# Substitutions in a minibinder against an unannotated freshwater metagenome protein

Target (possibly one domain of the protein): MAAALGGTVVRAPEPEVGWHDDVVSTLGDVIAPGPWMQWHYDVFTVPPGAEALAQSARAPQAFRLGHSFATQFHPEANDSIIARWSSGKGGDELRAQGIAVADLRIETARNVLTSRPNASRLVDWYVEHVVGS

Starting binder, 93 residues: SEELLELISDATEAATEFVEKLEEEGEDEDEEGEGTFNVRGRTATIIRRPSVGGYRVTEASVMMRLPGRLFRFRLSLGSPASSPAPSSEVLHV

The two are predicted to dock like this:
């Protein structure tokens, strides 16, 4: 995404996989601190001309540019998605990091109860403000 | 709305499934593909772009009706070439 819009993508010092609630945003009512699913080994930079909307201590977390809205976290995450990502090669990646797949899935079932309403609000904001009038 | 969020979630899962199938069948680094999926009763076109600099974009495109307008909603998912899970995502029209 960032690369497609003129930003760059660089390898993060550490992988970030799991549920986090340390996102800081100028749109605090719209972009909650979390919990949000993070699943990345790289981080993006905010492209020239884009408006940075959120960050954490580890990386930028959201920006907008024109009719595009980008996130590092995954507002759409649910039990089915995480089950798929944590299977096969994704499961191997988690085990290599010492992350128990079952624990991640349990944590997902718990955290989506909070994240899905927050994500719905974020998507509504996107339609209303980024897609335009 | 909760309906649009569910569409985004289902499109993400469809895109993930599409990439998994391409990697199982095709093994070269220029693996590209296009597929069509039913996502909540809508036809989604999913395209896997060629890898550039070790980074790959998969785009799901779905027609949606919003108040006053029909438009093509696009969800772009970016990942390192070998990763089954996207690192980031973009919503745009």

The binder's first helix lay against target helices bearing R84, W85, R116 and V123. A binder loop passed target W39 and H74, leading into a final strand paired with target F69 and T71.

Nothing was measured experimentally: all structures and binding effects are computational predictions. Each mutant was compared with the parent, the best design up to that point. Numbered positions below always refer to the binder.

## Mutant 1

L to K at position 5 with E to I at position 23 was expected to reduce affinity sharply. No reliable binding arrangement emerged. Both sites lie in the first helix, where the leucine had nestled against target E76, R116, A119 and S120, while the glutamate only grazed target K89. Lysine may have been a poor fit beside the positive R116.

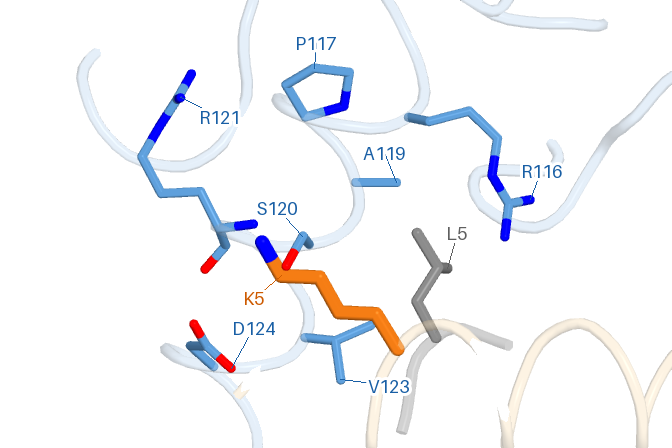
L to K at position 5, overlaid on the parent's pose near target R116, A119 and S120, with the old side chain gray, the new orange and target residues blue. Only one of the repeated predictions is pictured each time, with dashes for its possible hydrogen bonds; the text follows the consensus of the predictions, so the two can differ.

## Mutant 2

P to L at position 86 and S to A at position 88 were predicted to be harmless. Yet the binder shifted, and the loop proline's contacts with target H74 and W85 disappeared, as did the strand serine's with F44. New helix contacts with target S120 and W85 may have compensated. The parent stayed.

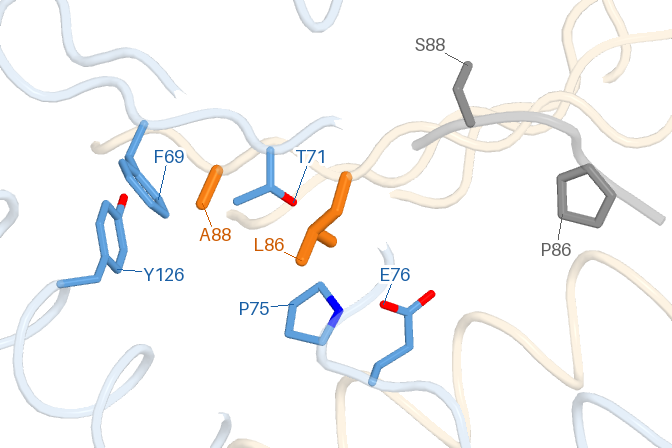
P to L at position 86 and S to A at position 88, with the parent overlaid on the new pose near target T71, P75 and E76.

## Mutant 3

With T to K at position 12 and Y to W at position 55, the mutant came out behind in the prediction. Its placement was uncertain. The helix threonine had rested against target E76 and I81, and the strand tyrosine against V9. Either larger replacement could have crowded the interface.

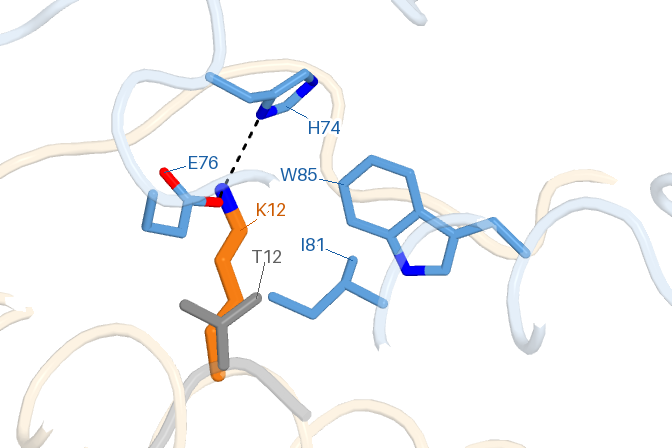
T to K at position 12, near target E76, I81 and W85.

## Mutant 4

Predicted affinity barely moved with E to Y at position 6 and Y to F at position 55. The helix traded a salt bridge to target R116 for packing against it, while phenylalanine preserved the contact with target V9. The tyrosine hydroxyl at position 55 seemed dispensable here. Neither substitution was kept.

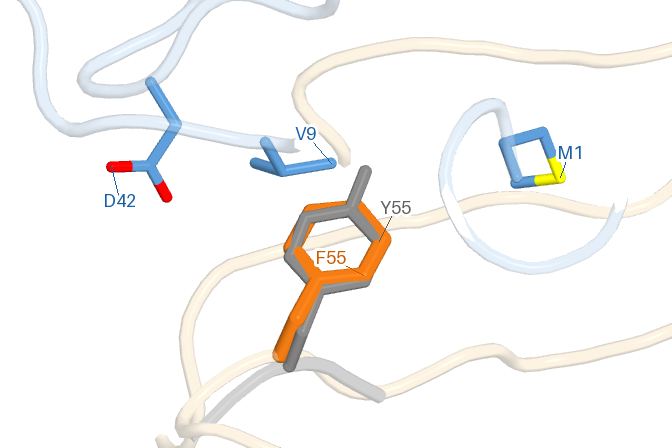
Y to F at position 55, near target V9 and D42.

## Mutant 5

F to L at position 71 plus P to L at position 84 came out level in the prediction. Both strand residues at position 71 merely brushed target V131. The loop gave up packing on target K89 for a glancing contact with R84, suggesting a tolerant spot. The parent was unchanged.

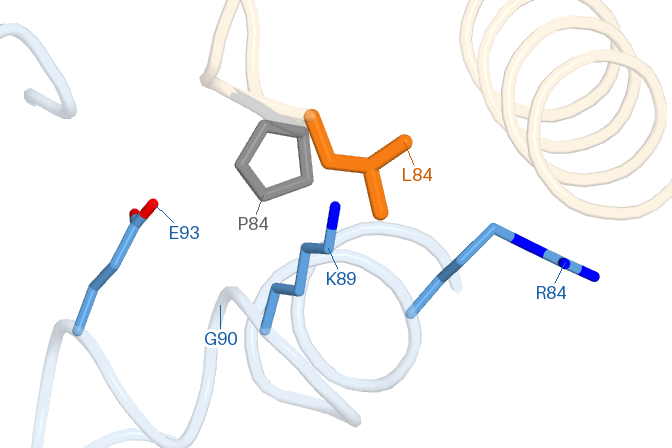
P to L at position 84, near target R84 and K89.

## Mutant 6

L to F at position 4 and S to A at position 82 were expected to leave affinity about the same. The ring extended the helix's reach from target V123 to Y126 and V127, but the loop lost a backbone hydrogen bond to target K89. These effects may have cancelled, and the pair was not kept.

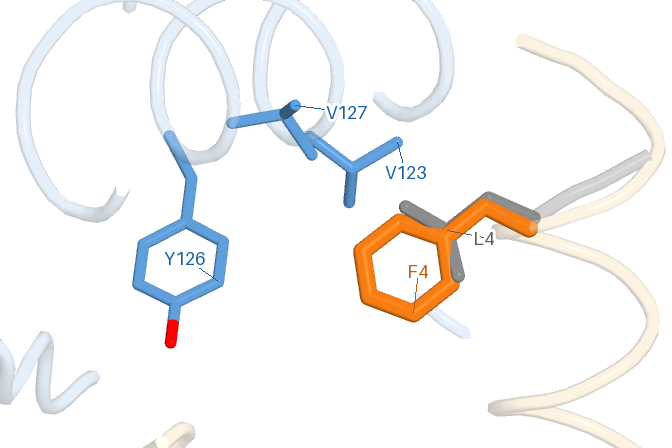
L to F at position 4, near target V123, Y126 and V127.

## Mutant 7

E to L at position 89 with H to S at position 92 was expected to enhance affinity. The glutamate, on the final strand, had sat near the equally negative target E76. Leucine removed that charge and packed against target P75, preserving the backbone pairing with T71. Serine retained histidine's contacts with target S68 and Y126. Relief of repulsion is a plausible explanation, though neither substitution was tried alone. This became the parent.

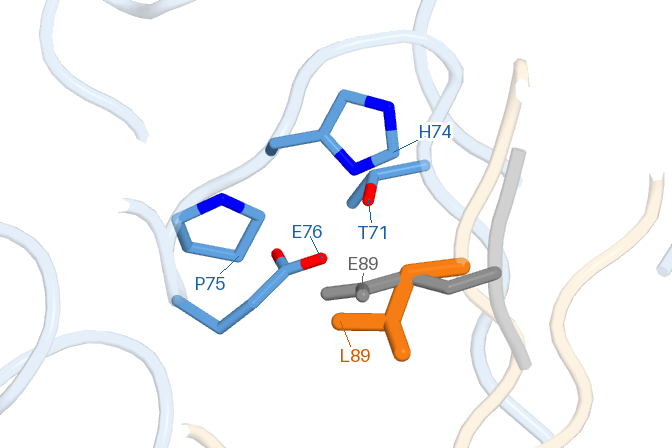
E to L at position 89, near target T71, P75 and E76.

## Mutant 8

Predicted affinity decreased with L to E at position 5 and V to N at position 93. Glutamate lost the packing against target R116 and formed no salt bridge in return. The terminal asparagine gained a backbone hydrogen bond to target Y126 but left H67. Losing nonpolar surface probably outweighed that gain.

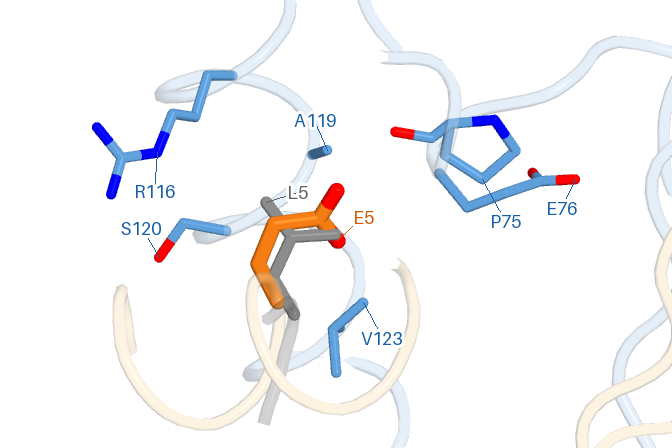
L to E at position 5, near target R116, A119 and S120.

## Mutant 9

S to Y at position 1, together with S to Y at position 88, was predicted to be harmful. The first tyrosine lay across target D124, V127 and E128, but backbone hydrogen bonds from the binder's tip to D124 and S120 vanished. The second simply kept serine's contact with target F44. Added bulk may have disturbed the fit at either site.

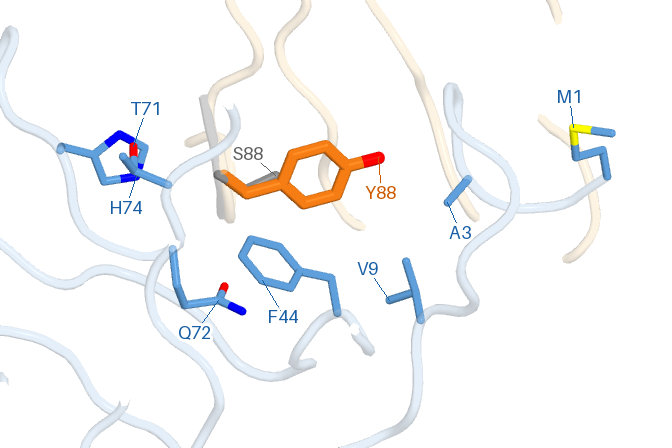
S to Y at position 88, near target F44, T71 and Q72.

## Mutant 10

S to D at position 88 and L to R at position 89 put the mutant far behind in the prediction. Aspartate lost touch with target F44. Arginine moved to target W85, abandoning P75 and the backbone pairing with T71, and the preceding loop let go of target H74. The charged pair apparently unseated this part of the strand.

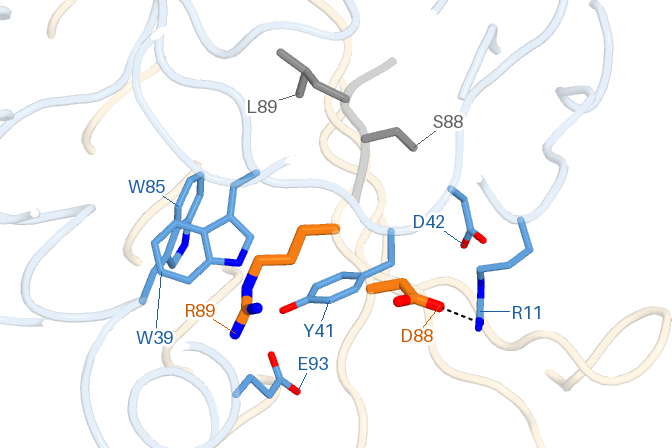
S to D at position 88 and L to R at position 89, with the parent overlaid on the new pose near target W39, D42 and W85.

## Mutant 11

Predicted affinity increased with F to L at position 73 and G to L at position 78, both in the fourth strand. Position 73 largely withdrew from target Y126, while position 78 gained a side chain that packed against target M1. Binder Y55 also picked up a hydrogen bond to target D42. The strands may have settled into a closer fit, but the credit cannot be divided. This mutant became the parent.

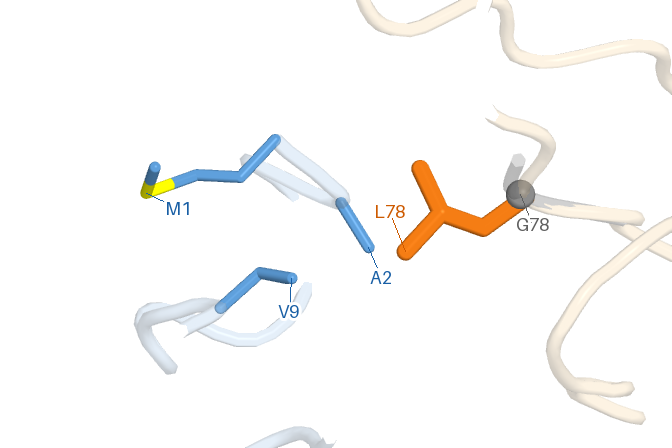
G to L at position 78, near target M1, A2 and V9.

## Mutant 12

S to Y at position 1 and A to F at position 85 were predicted to be very harmful. Tyrosine again spread over target D124, V127 and E128, losing the backbone bond to S120. Phenylalanine kept alanine's contacts with target W39 and W85 and reached G90 and E93, but binder S83 lost its hydrogen bond to E93. The larger rings may have displaced their neighbours.

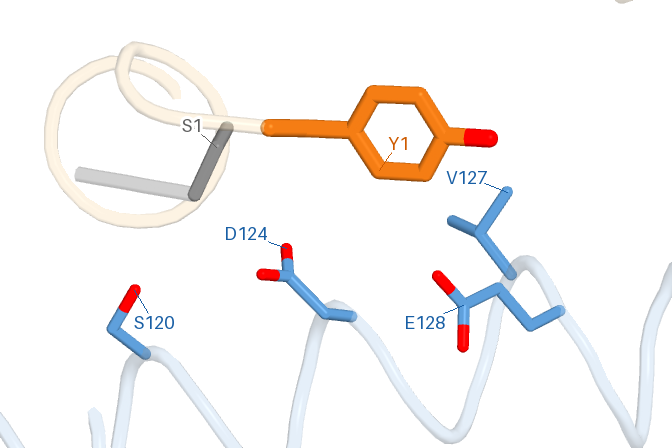
S to Y at position 1, near target S120, D124 and V127.

## Mutant 13

A large decrease in predicted affinity followed A to G at position 85 and L to P at position 91. The complex had no dependable pose. Glycine removed the methyl group that had met target W39 and W85. Proline lacks a backbone NH, so it probably disrupted the strand's pairing with target F69.

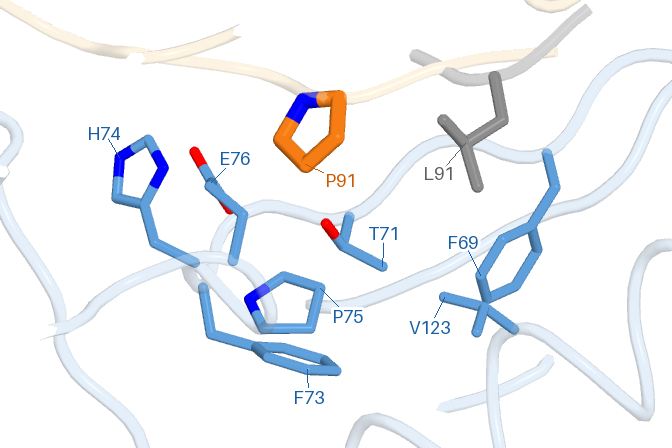
L to P at position 91, overlaid on the parent's pose near target F69, T71 and P75.

## Mutant 14

L to Y at position 5 with S to I at position 88 was expected to reduce affinity. Tyrosine hydrogen-bonded to the backbone of target A77 but lost V123, and binder S9 lost its bond to target R116. Isoleucine still touched target F44, while neighbouring binder S87 left target H40. Both sites may have had little room to spare.

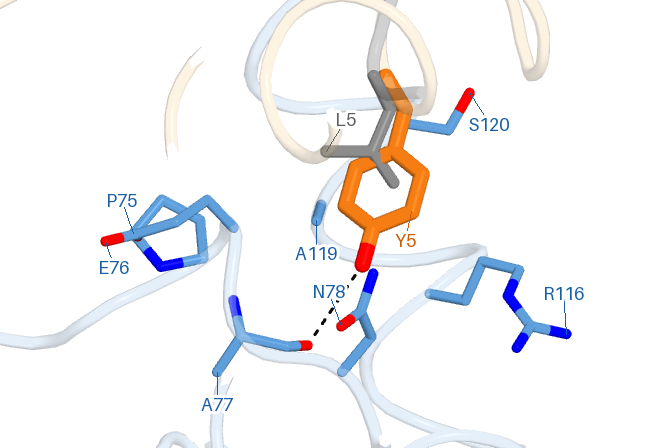
L to Y at position 5, near target E76, A77 and R116.

## Mutant 15

T to V at position 16 and P to A at position 84 were harmless in the prediction. Valine stayed against target R84 but could not make threonine's hydrogen bond to W85. Alanine remained on target K89 and gained a backbone bond to E93, perhaps an even trade. The parent was retained.

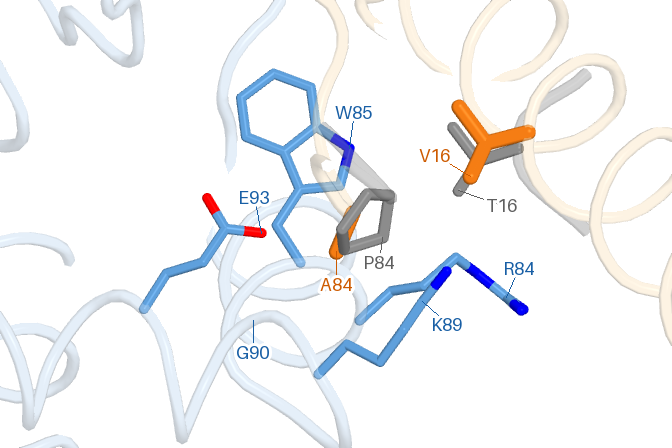
T to V at position 16 and P to A at position 84, near target R84, W85, K89 and E93.

## Mutant 16

Y to W at position 55 and P to Q at position 86 came out far behind in the prediction. Tryptophan kept the packing on target V9 and D42 but lost the hydrogen bond to D42. Glutamine kept the backbone bond to target H74 but no longer packed against it. Since proline had been replaced without penalty in mutant 2, its loss alone may not explain the drop.

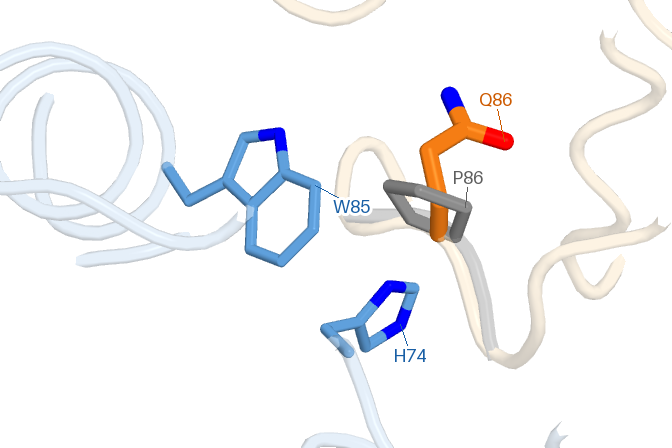
P to Q at position 86, near target H74 and W85.

## Mutant 17

S to H at position 1 plus L to Y at position 91 was expected to reduce affinity greatly. Histidine added a hydrogen bond to target D124, and tyrosine kept the strand pairing while adding packing on target F69 and V123. However, binder L89 left target P75, and binder P84 left target K89 and G90. The local gains may have come at the expense of the wider fit.

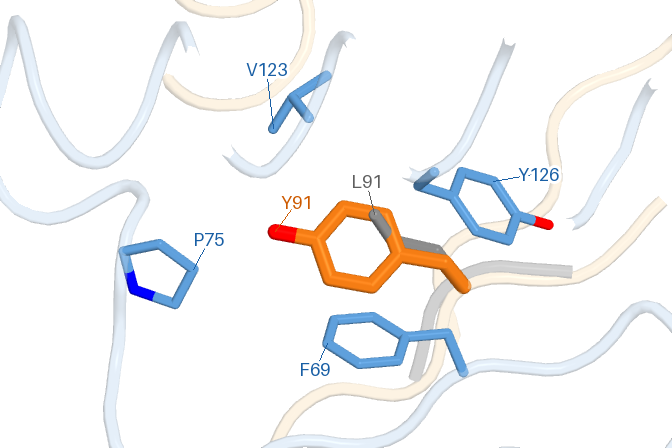
L to Y at position 91, near target F69, V123 and Y126.

## What the predictions favor

The best design was mutant 11, which came out far ahead of the start in the prediction, with a confidently modelled interface. It carried F to L at position 73, G to L at position 78, E to L at position 89 and H to S at position 92.

Final sequence: SEELLELISDATEAATEFVEKLEEEGEDEDEEGEGTFNVRGRTATIIRRPSVGGYRVTEASVMMRLPGRLFRLRLSLLSPASSPAPSSLVLSV

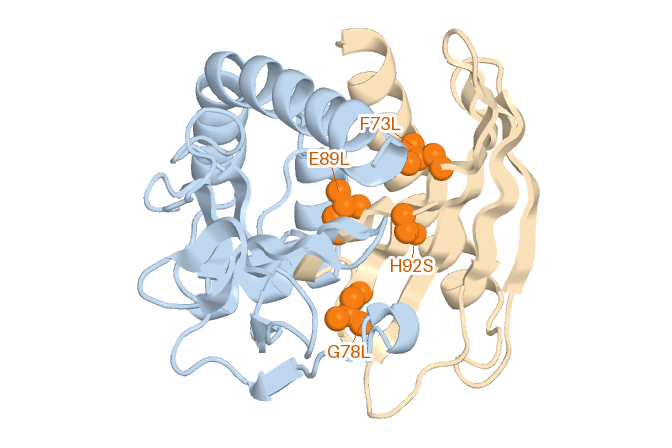
The final complex, with the target pale blue, the binder pale orange and side chains that differ from the start as orange spheres.

Because substitutions came in pairs, preferences at single positions remain inferences. The predictions favor a final strand that pairs with target T71 and F69 through positions 89 and 91, with leucine at both. Along the helix, they favor leucine at position 5 against target A119 and V123, and the best design kept glutamates at positions 13, 17 and 20 around target R84. They also favor leucine at position 78 beside target M1, at least alongside leucine at position 73, and a tyrosine at position 55 that can reach target D42.

Small residues appear to suit positions 1, 85 and 88, though the mutant with glycine at position 85 fared poorly, while position 84 seems tolerant. The predictions argue against charge at positions 5 and 89, tryptophan at position 55, proline within the paired strand, and bulky side chains that gain local contacts while dislodging others.